# Fitting a nanobody to a Phaeodactylibacter protein

The target was a T9SS type A sorting domain-containing protein from *Phaeodactylibacter* sp., or possibly one domain of it.

Target sequence: MTEAKIGKLSLDNQHQEKATLHCYCPQSCVLTIDLLDSLGRTFIHQQFSLQKGDNDVPLNIGHLPPGEYNAWASIGTQTAIRPLSVKPRKKLQGLLERWFLW

Starting nanobody: EVQLVESGGGLVQAGGSLRLSCAASGFTFSSYYMGWYRQAPGKQRVVVASIFDNGGTWYPDSVKGRFTISRDNAKNTVYLQMNSLKPEDTAVYYCAKIGRGRGGSIHWGQGTQVTVSS

The site lay mostly on the target's strands. The nanobody's CDR1 and CDR2 met target W72, with CDR2 extending to G76 and I81, while CDR3 ran past L36, G40, T42 and F43. Numbering is sequential along each chain and follows no antibody scheme.

The structures were computed rather than measured, so every effect on binding is a prediction. Each variant made changes to the working design, meaning the best nanobody so far.

## The surface around target W72

The first variant combined F52L and G56S. Binder F52 had rested against target W72, A73, S74 and T79, while G56 grazed T79. The pair was predicted to weaken binding, and the model found no reliable placement for the nanobody. Leucine may have covered this patch less well than a flat ring.

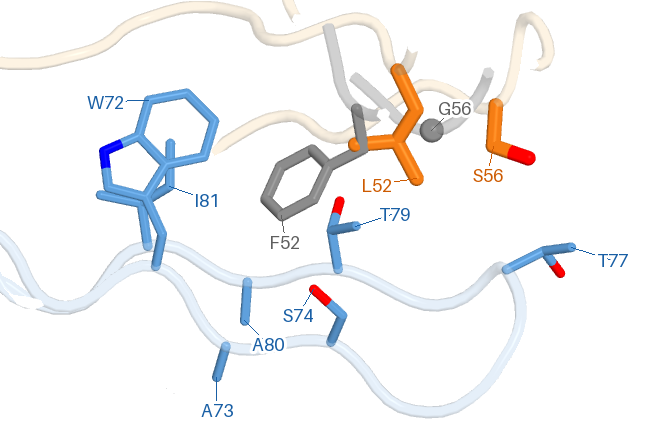
F52L and G56S near target W72, A73, S74 and T79, with old side chains in gray, new ones in orange and target residues in blue. Each close-up shows one of several predicted models, with close polar atoms joined by dashes; the discussion ignores those that don't recur across predictions.

Next came S50T and G104A. Binder S50 had touched target W72, and the backbone of G104 had hydrogen-bonded to target T42. By the model, this variant was less likely to bind. Its position was uncertain, though either added methyl group could have crowded the interface.

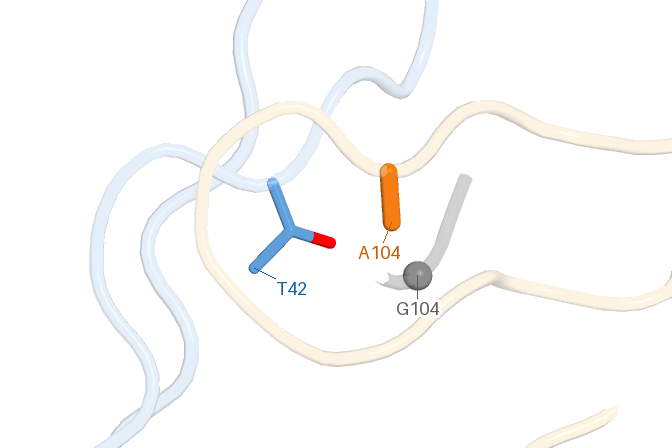
G104A beside target T42.

S50N and F52S changed two binder neighbours of target W72 together. They were predicted to destabilize the complex, and no dependable contacts emerged. Losing the ring at position 52 was again a plausible cause.

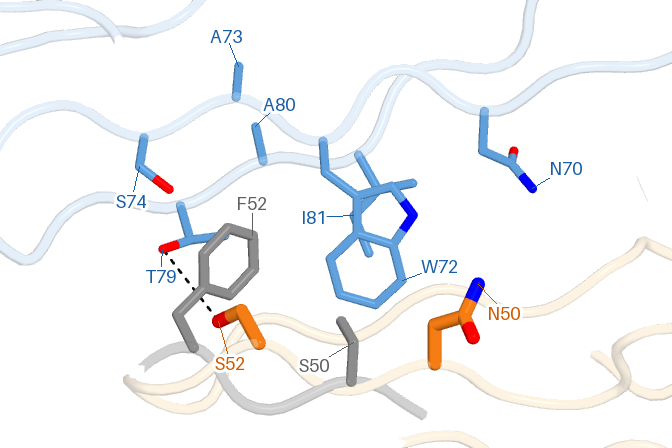
F52S and S50N near target N70, W72, S74 and T79.

Y33H and I98D replaced a tyrosine lying against target W72 and an isoleucine touching both L36 and W72. Predicted binding was much weaker, with no convincing arrangement of the chains. Burying aspartate's charge against these nonpolar side chains would probably be costly, although histidine may have shared the blame.

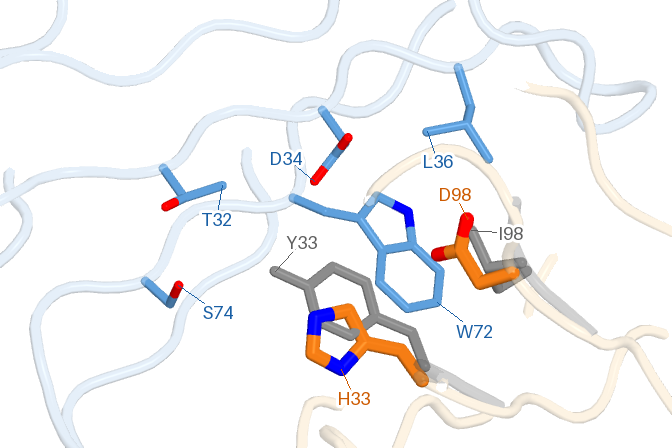
Y33H and I98D, overlaid on the earlier design's pose, near target D34, L36 and W72.

## The flanks at target I81, G40 and G76

W58Y came with I106W. Binder W58 had covered target A80 and I81 and hydrogen-bonded to the I81 backbone, while I106 sat against target L36 and G40. The variant was predicted to bind more weakly and could not be placed reliably. Tryptophan may have been too bulky at position 106.

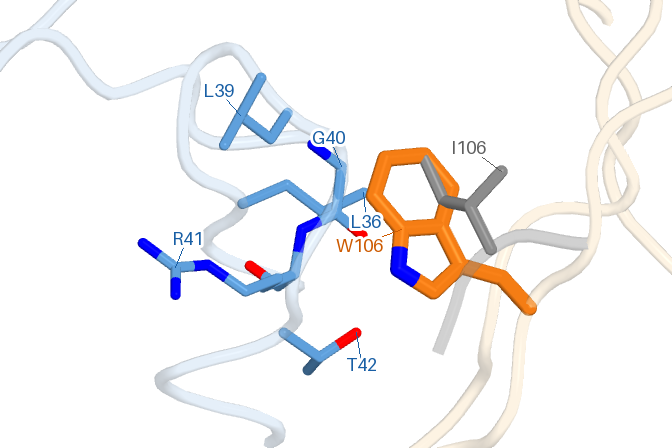
I106W, overlaid on the earlier design's pose, near target L36, G40 and T42.

Y33N and W58R exchanged the rings facing target W72 and I81 for an amide and a charged side chain. The changes were predicted to destabilize the complex severely. No clear binding geometry remained, perhaps because both patches had lost their aromatic partners.

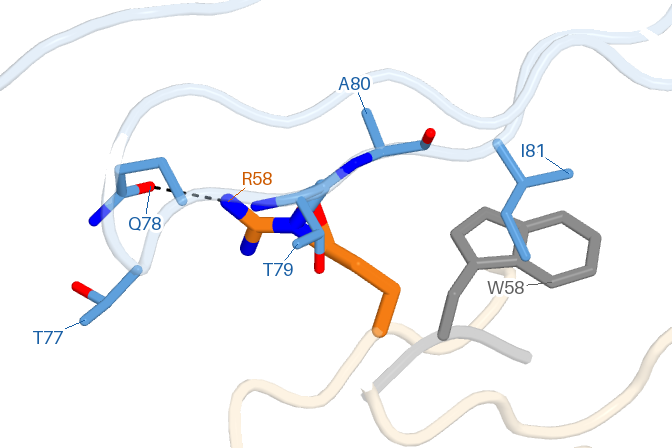
W58R near target T79, A80 and I81.

N54D and R102K altered residues that had hydrogen-bonded to the target backbone, at G76 and F43 respectively. The model rated this variant less likely to bind and left its placement unresolved. Aspartate lacks asparagine's hydrogen-bond donor, and lysine presents its donors differently from arginine, so either bond might have suffered.

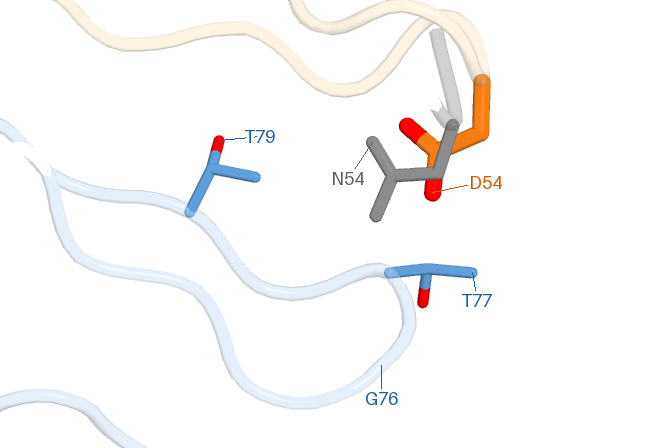
N54D beside target G76, T77 and T79.

Y33R and W58F returned to the binder rings on target W72 and on A80 and I81. Binding was predicted to weaken, with no trustworthy structure to inspect. The penalty was smaller than for Y33N with W58R, possibly because position 58 stayed aromatic.

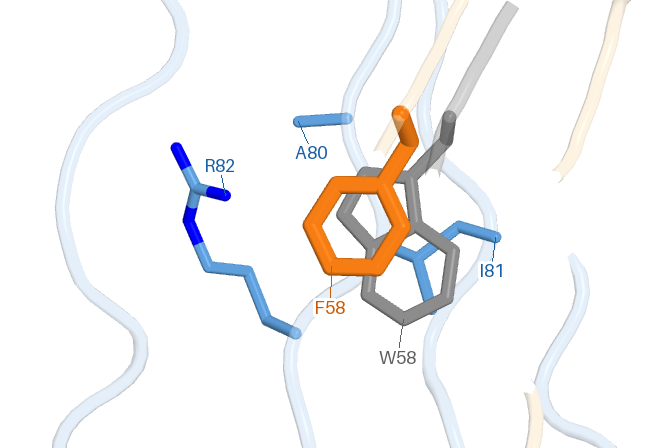
W58F near target A80, I81 and R82.

N54S and W58Y changed the residues bonded to the target backbone at G76 and I81. Predicted binding was about the same, so the starting nanobody remained the working design. S54 kept the bond to G76, while Y58 still covered A80 and I81 but lost its hydrogen bond. That bond may have been dispensable, or the changes may have offset each other.

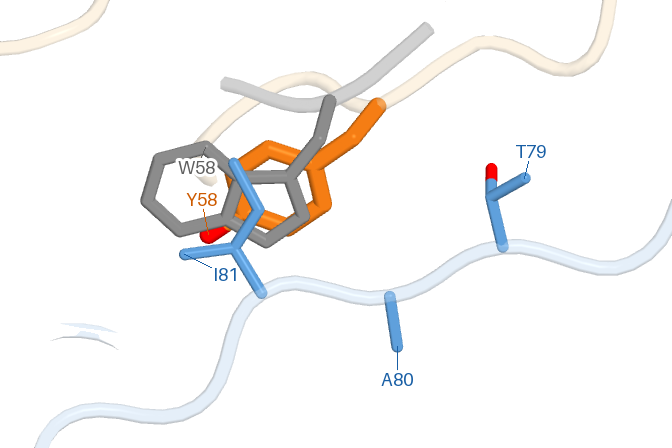
W58Y near target T79, A80 and I81.

## CDR3 along target T42, CDR2 over I81

R102V and G104S both fell in CDR3, where R102 had bonded to the backbone of target F43 and G104 to target T42. The pair was predicted to strengthen binding and became part of the working design. V102 nestled against target F43 and I44, and S104 paired its backbone with that of T42 while also making another hydrogen bond to it. Elsewhere, binder V47 reached target I81, and W58 lost its hydrogen bond. Valine suits extended strands and nonpolar neighbours, and serine offers a hydroxyl, so both may have contributed.

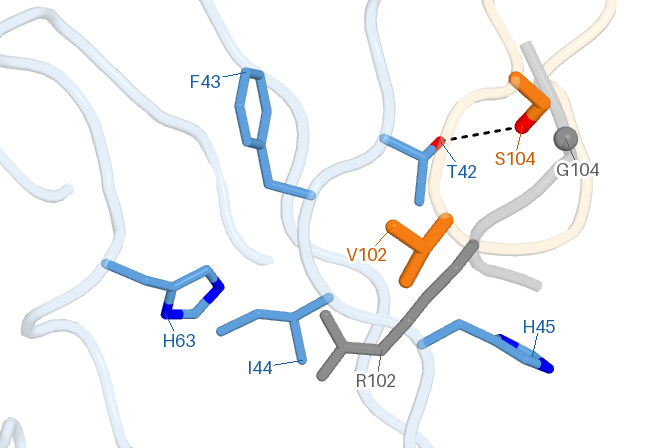
R102V and G104S along target T42, F43, I44 and H45.

G56M and W58D followed. Binder G56 had skimmed target T77 and T79, and W58 still lay over A80 and I81. This variant was far less likely to bind, by the model, and had no well-defined position. Aspartate was probably a poor match for that nonpolar patch, and methionine may have lacked room.

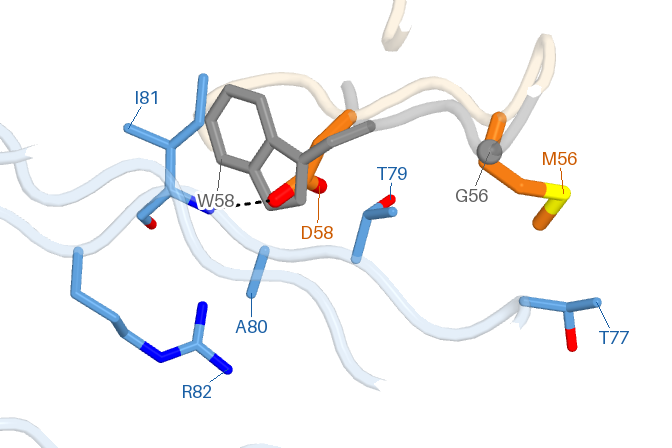
W58D and G56M near target T77, T79, A80 and I81.

W58Y with S104G shrank the ring on target A80 and I81 and removed the serine bonded to target T42. The prediction was for much weaker binding. Y58 held on to I81 alone, and G104 only brushed target R41 and T42. Binder V47, V102 and I106 also lost their packing against target I81, F43 and L36, respectively. Such widespread loosening suggested that serine had helped hold CDR3 in place.

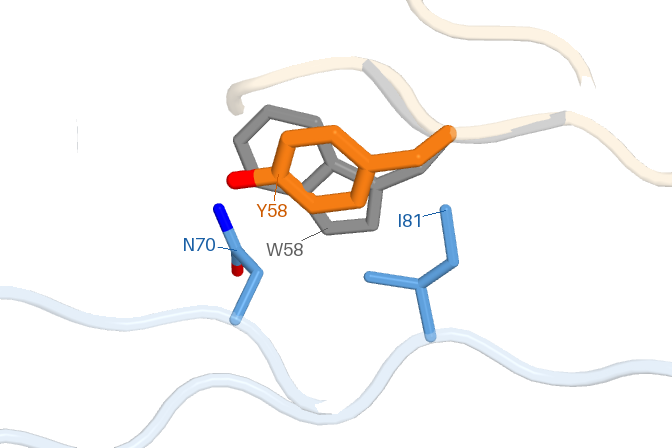
W58Y near target N70 and I81, with the old binder overlaid on the new pose.

Y33H and G56A changed the tyrosine against target W72 and the glycine near target T77 and T79. Together they were predicted to destabilize the complex greatly. Yet H33 still met W72, and A56 now rested on T79, so the contacts did not explain the loss.

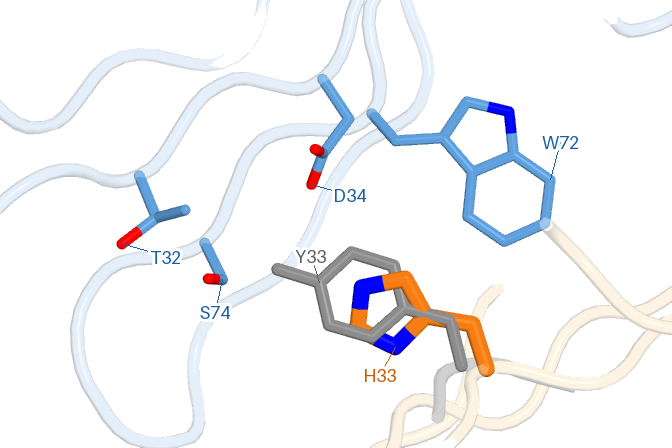
Y33H among target T32, D34, W72 and S74.

W58Y was then paired with V102R, altering the ring on target A80 and I81 and the valine on target F43 and I44. The variant was predicted to bind more weakly. Y58 again kept only I81, binder V47 lost its contact there, and R102 made just glancing contact with target T42, F43 and H45. Alongside the same W58Y change, undoing S104 had cost more, suggesting that the serine mattered more than the valine.

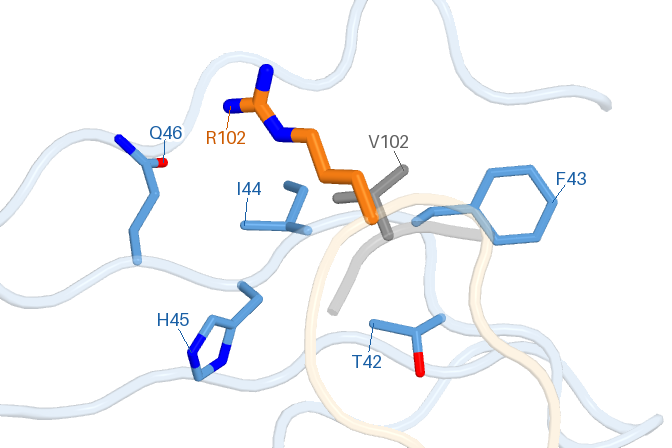
V102R beside target T42, F43, I44 and H45.

## Binder position 106 and CDR2

S50N and I106H replaced the serine beside target W72 and the isoleucine against target L36 and G40, whose backbone by now also paired with G40. The changes were predicted to weaken binding sharply, leaving no credible docking arrangement. Asparagine may have crowded W72, or the histidine ring may have fitted poorly beside G40.

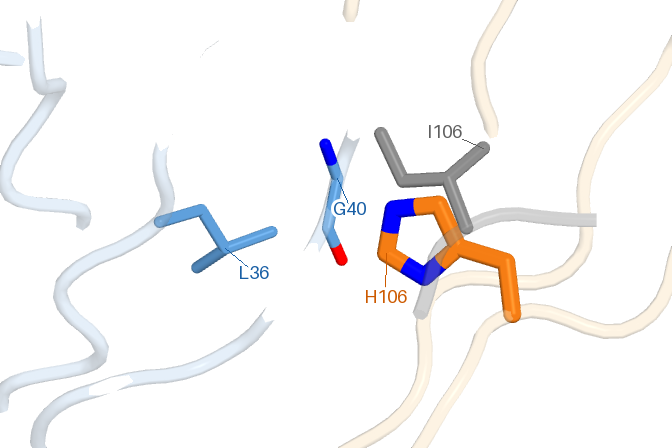
I106H near target L36 and G40.

N54S and I106T replaced the asparagine bonded to target G76 and that same isoleucine on L36 and G40. This variant was predicted to bind much more tightly, and both changes entered the working design. S54 retained the G76 bond and gained packing against target T77. T106 gave up L36 but kept its packing and backbone pairing with G40, and added a hydrogen bond to the G40 backbone. Threonine branches like isoleucine but carries a hydroxyl, which probably suited this stretch of exposed backbone. Neither change was tested alone, so the credit could not be divided.

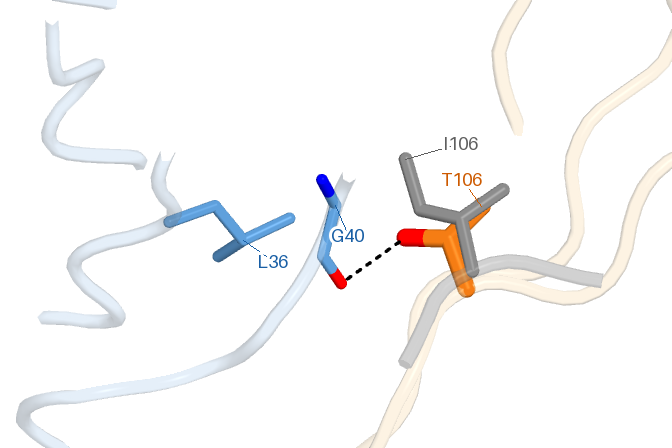
I106T near target L36 and G40.

## The whole interface

The best design carried N54S, R102V, G104S and I106T. It was predicted to bind far more tightly than the starting nanobody, and its interface was modelled with confidence.

Final sequence: EVQLVESGGGLVQAGGSLRLSCAASGFTFSSYYMGWYRQAPGKQRVVVASIFDSGGTWYPDSVKGRFTISRDNAKNTVYLQMNSLKPEDTAVYYCAKIGRGVGSSTHWGQGTQVTVSS

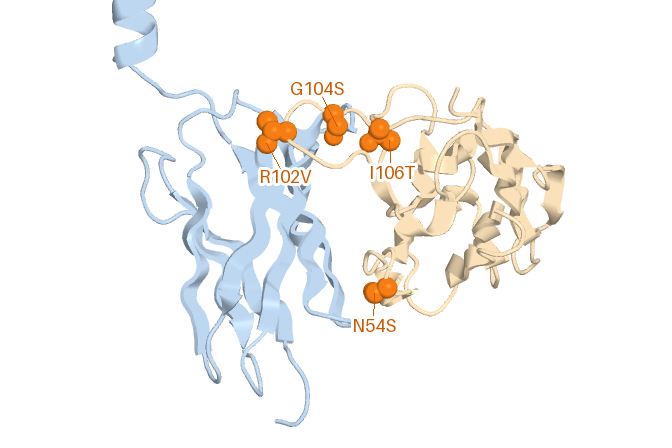
The final complex, with the target in pale blue, the binder in pale orange and side chains that differ from the start as orange spheres.

The predictions favored an aromatic and nonpolar centre, with binder Y33, F52 and I98 around target W72, a small S50 beside them, and W58 over target A80 and I81. Along the target's G40 to I44 stretch, they favored compact side chains and backbone pairing: valine at binder position 102 for packing, with serine at 104 and threonine at 106 for hydrogen bonds. Serine at 54 suited the target's G76 and T77 loop.

Because changes came in pairs, the warnings for individual positions were less certain. The predictions argued against replacing binder Y33 or F52, putting a charge at 58 or 98, enlarging S50 or G56, placing a ring at 106, or returning 104 to glycine.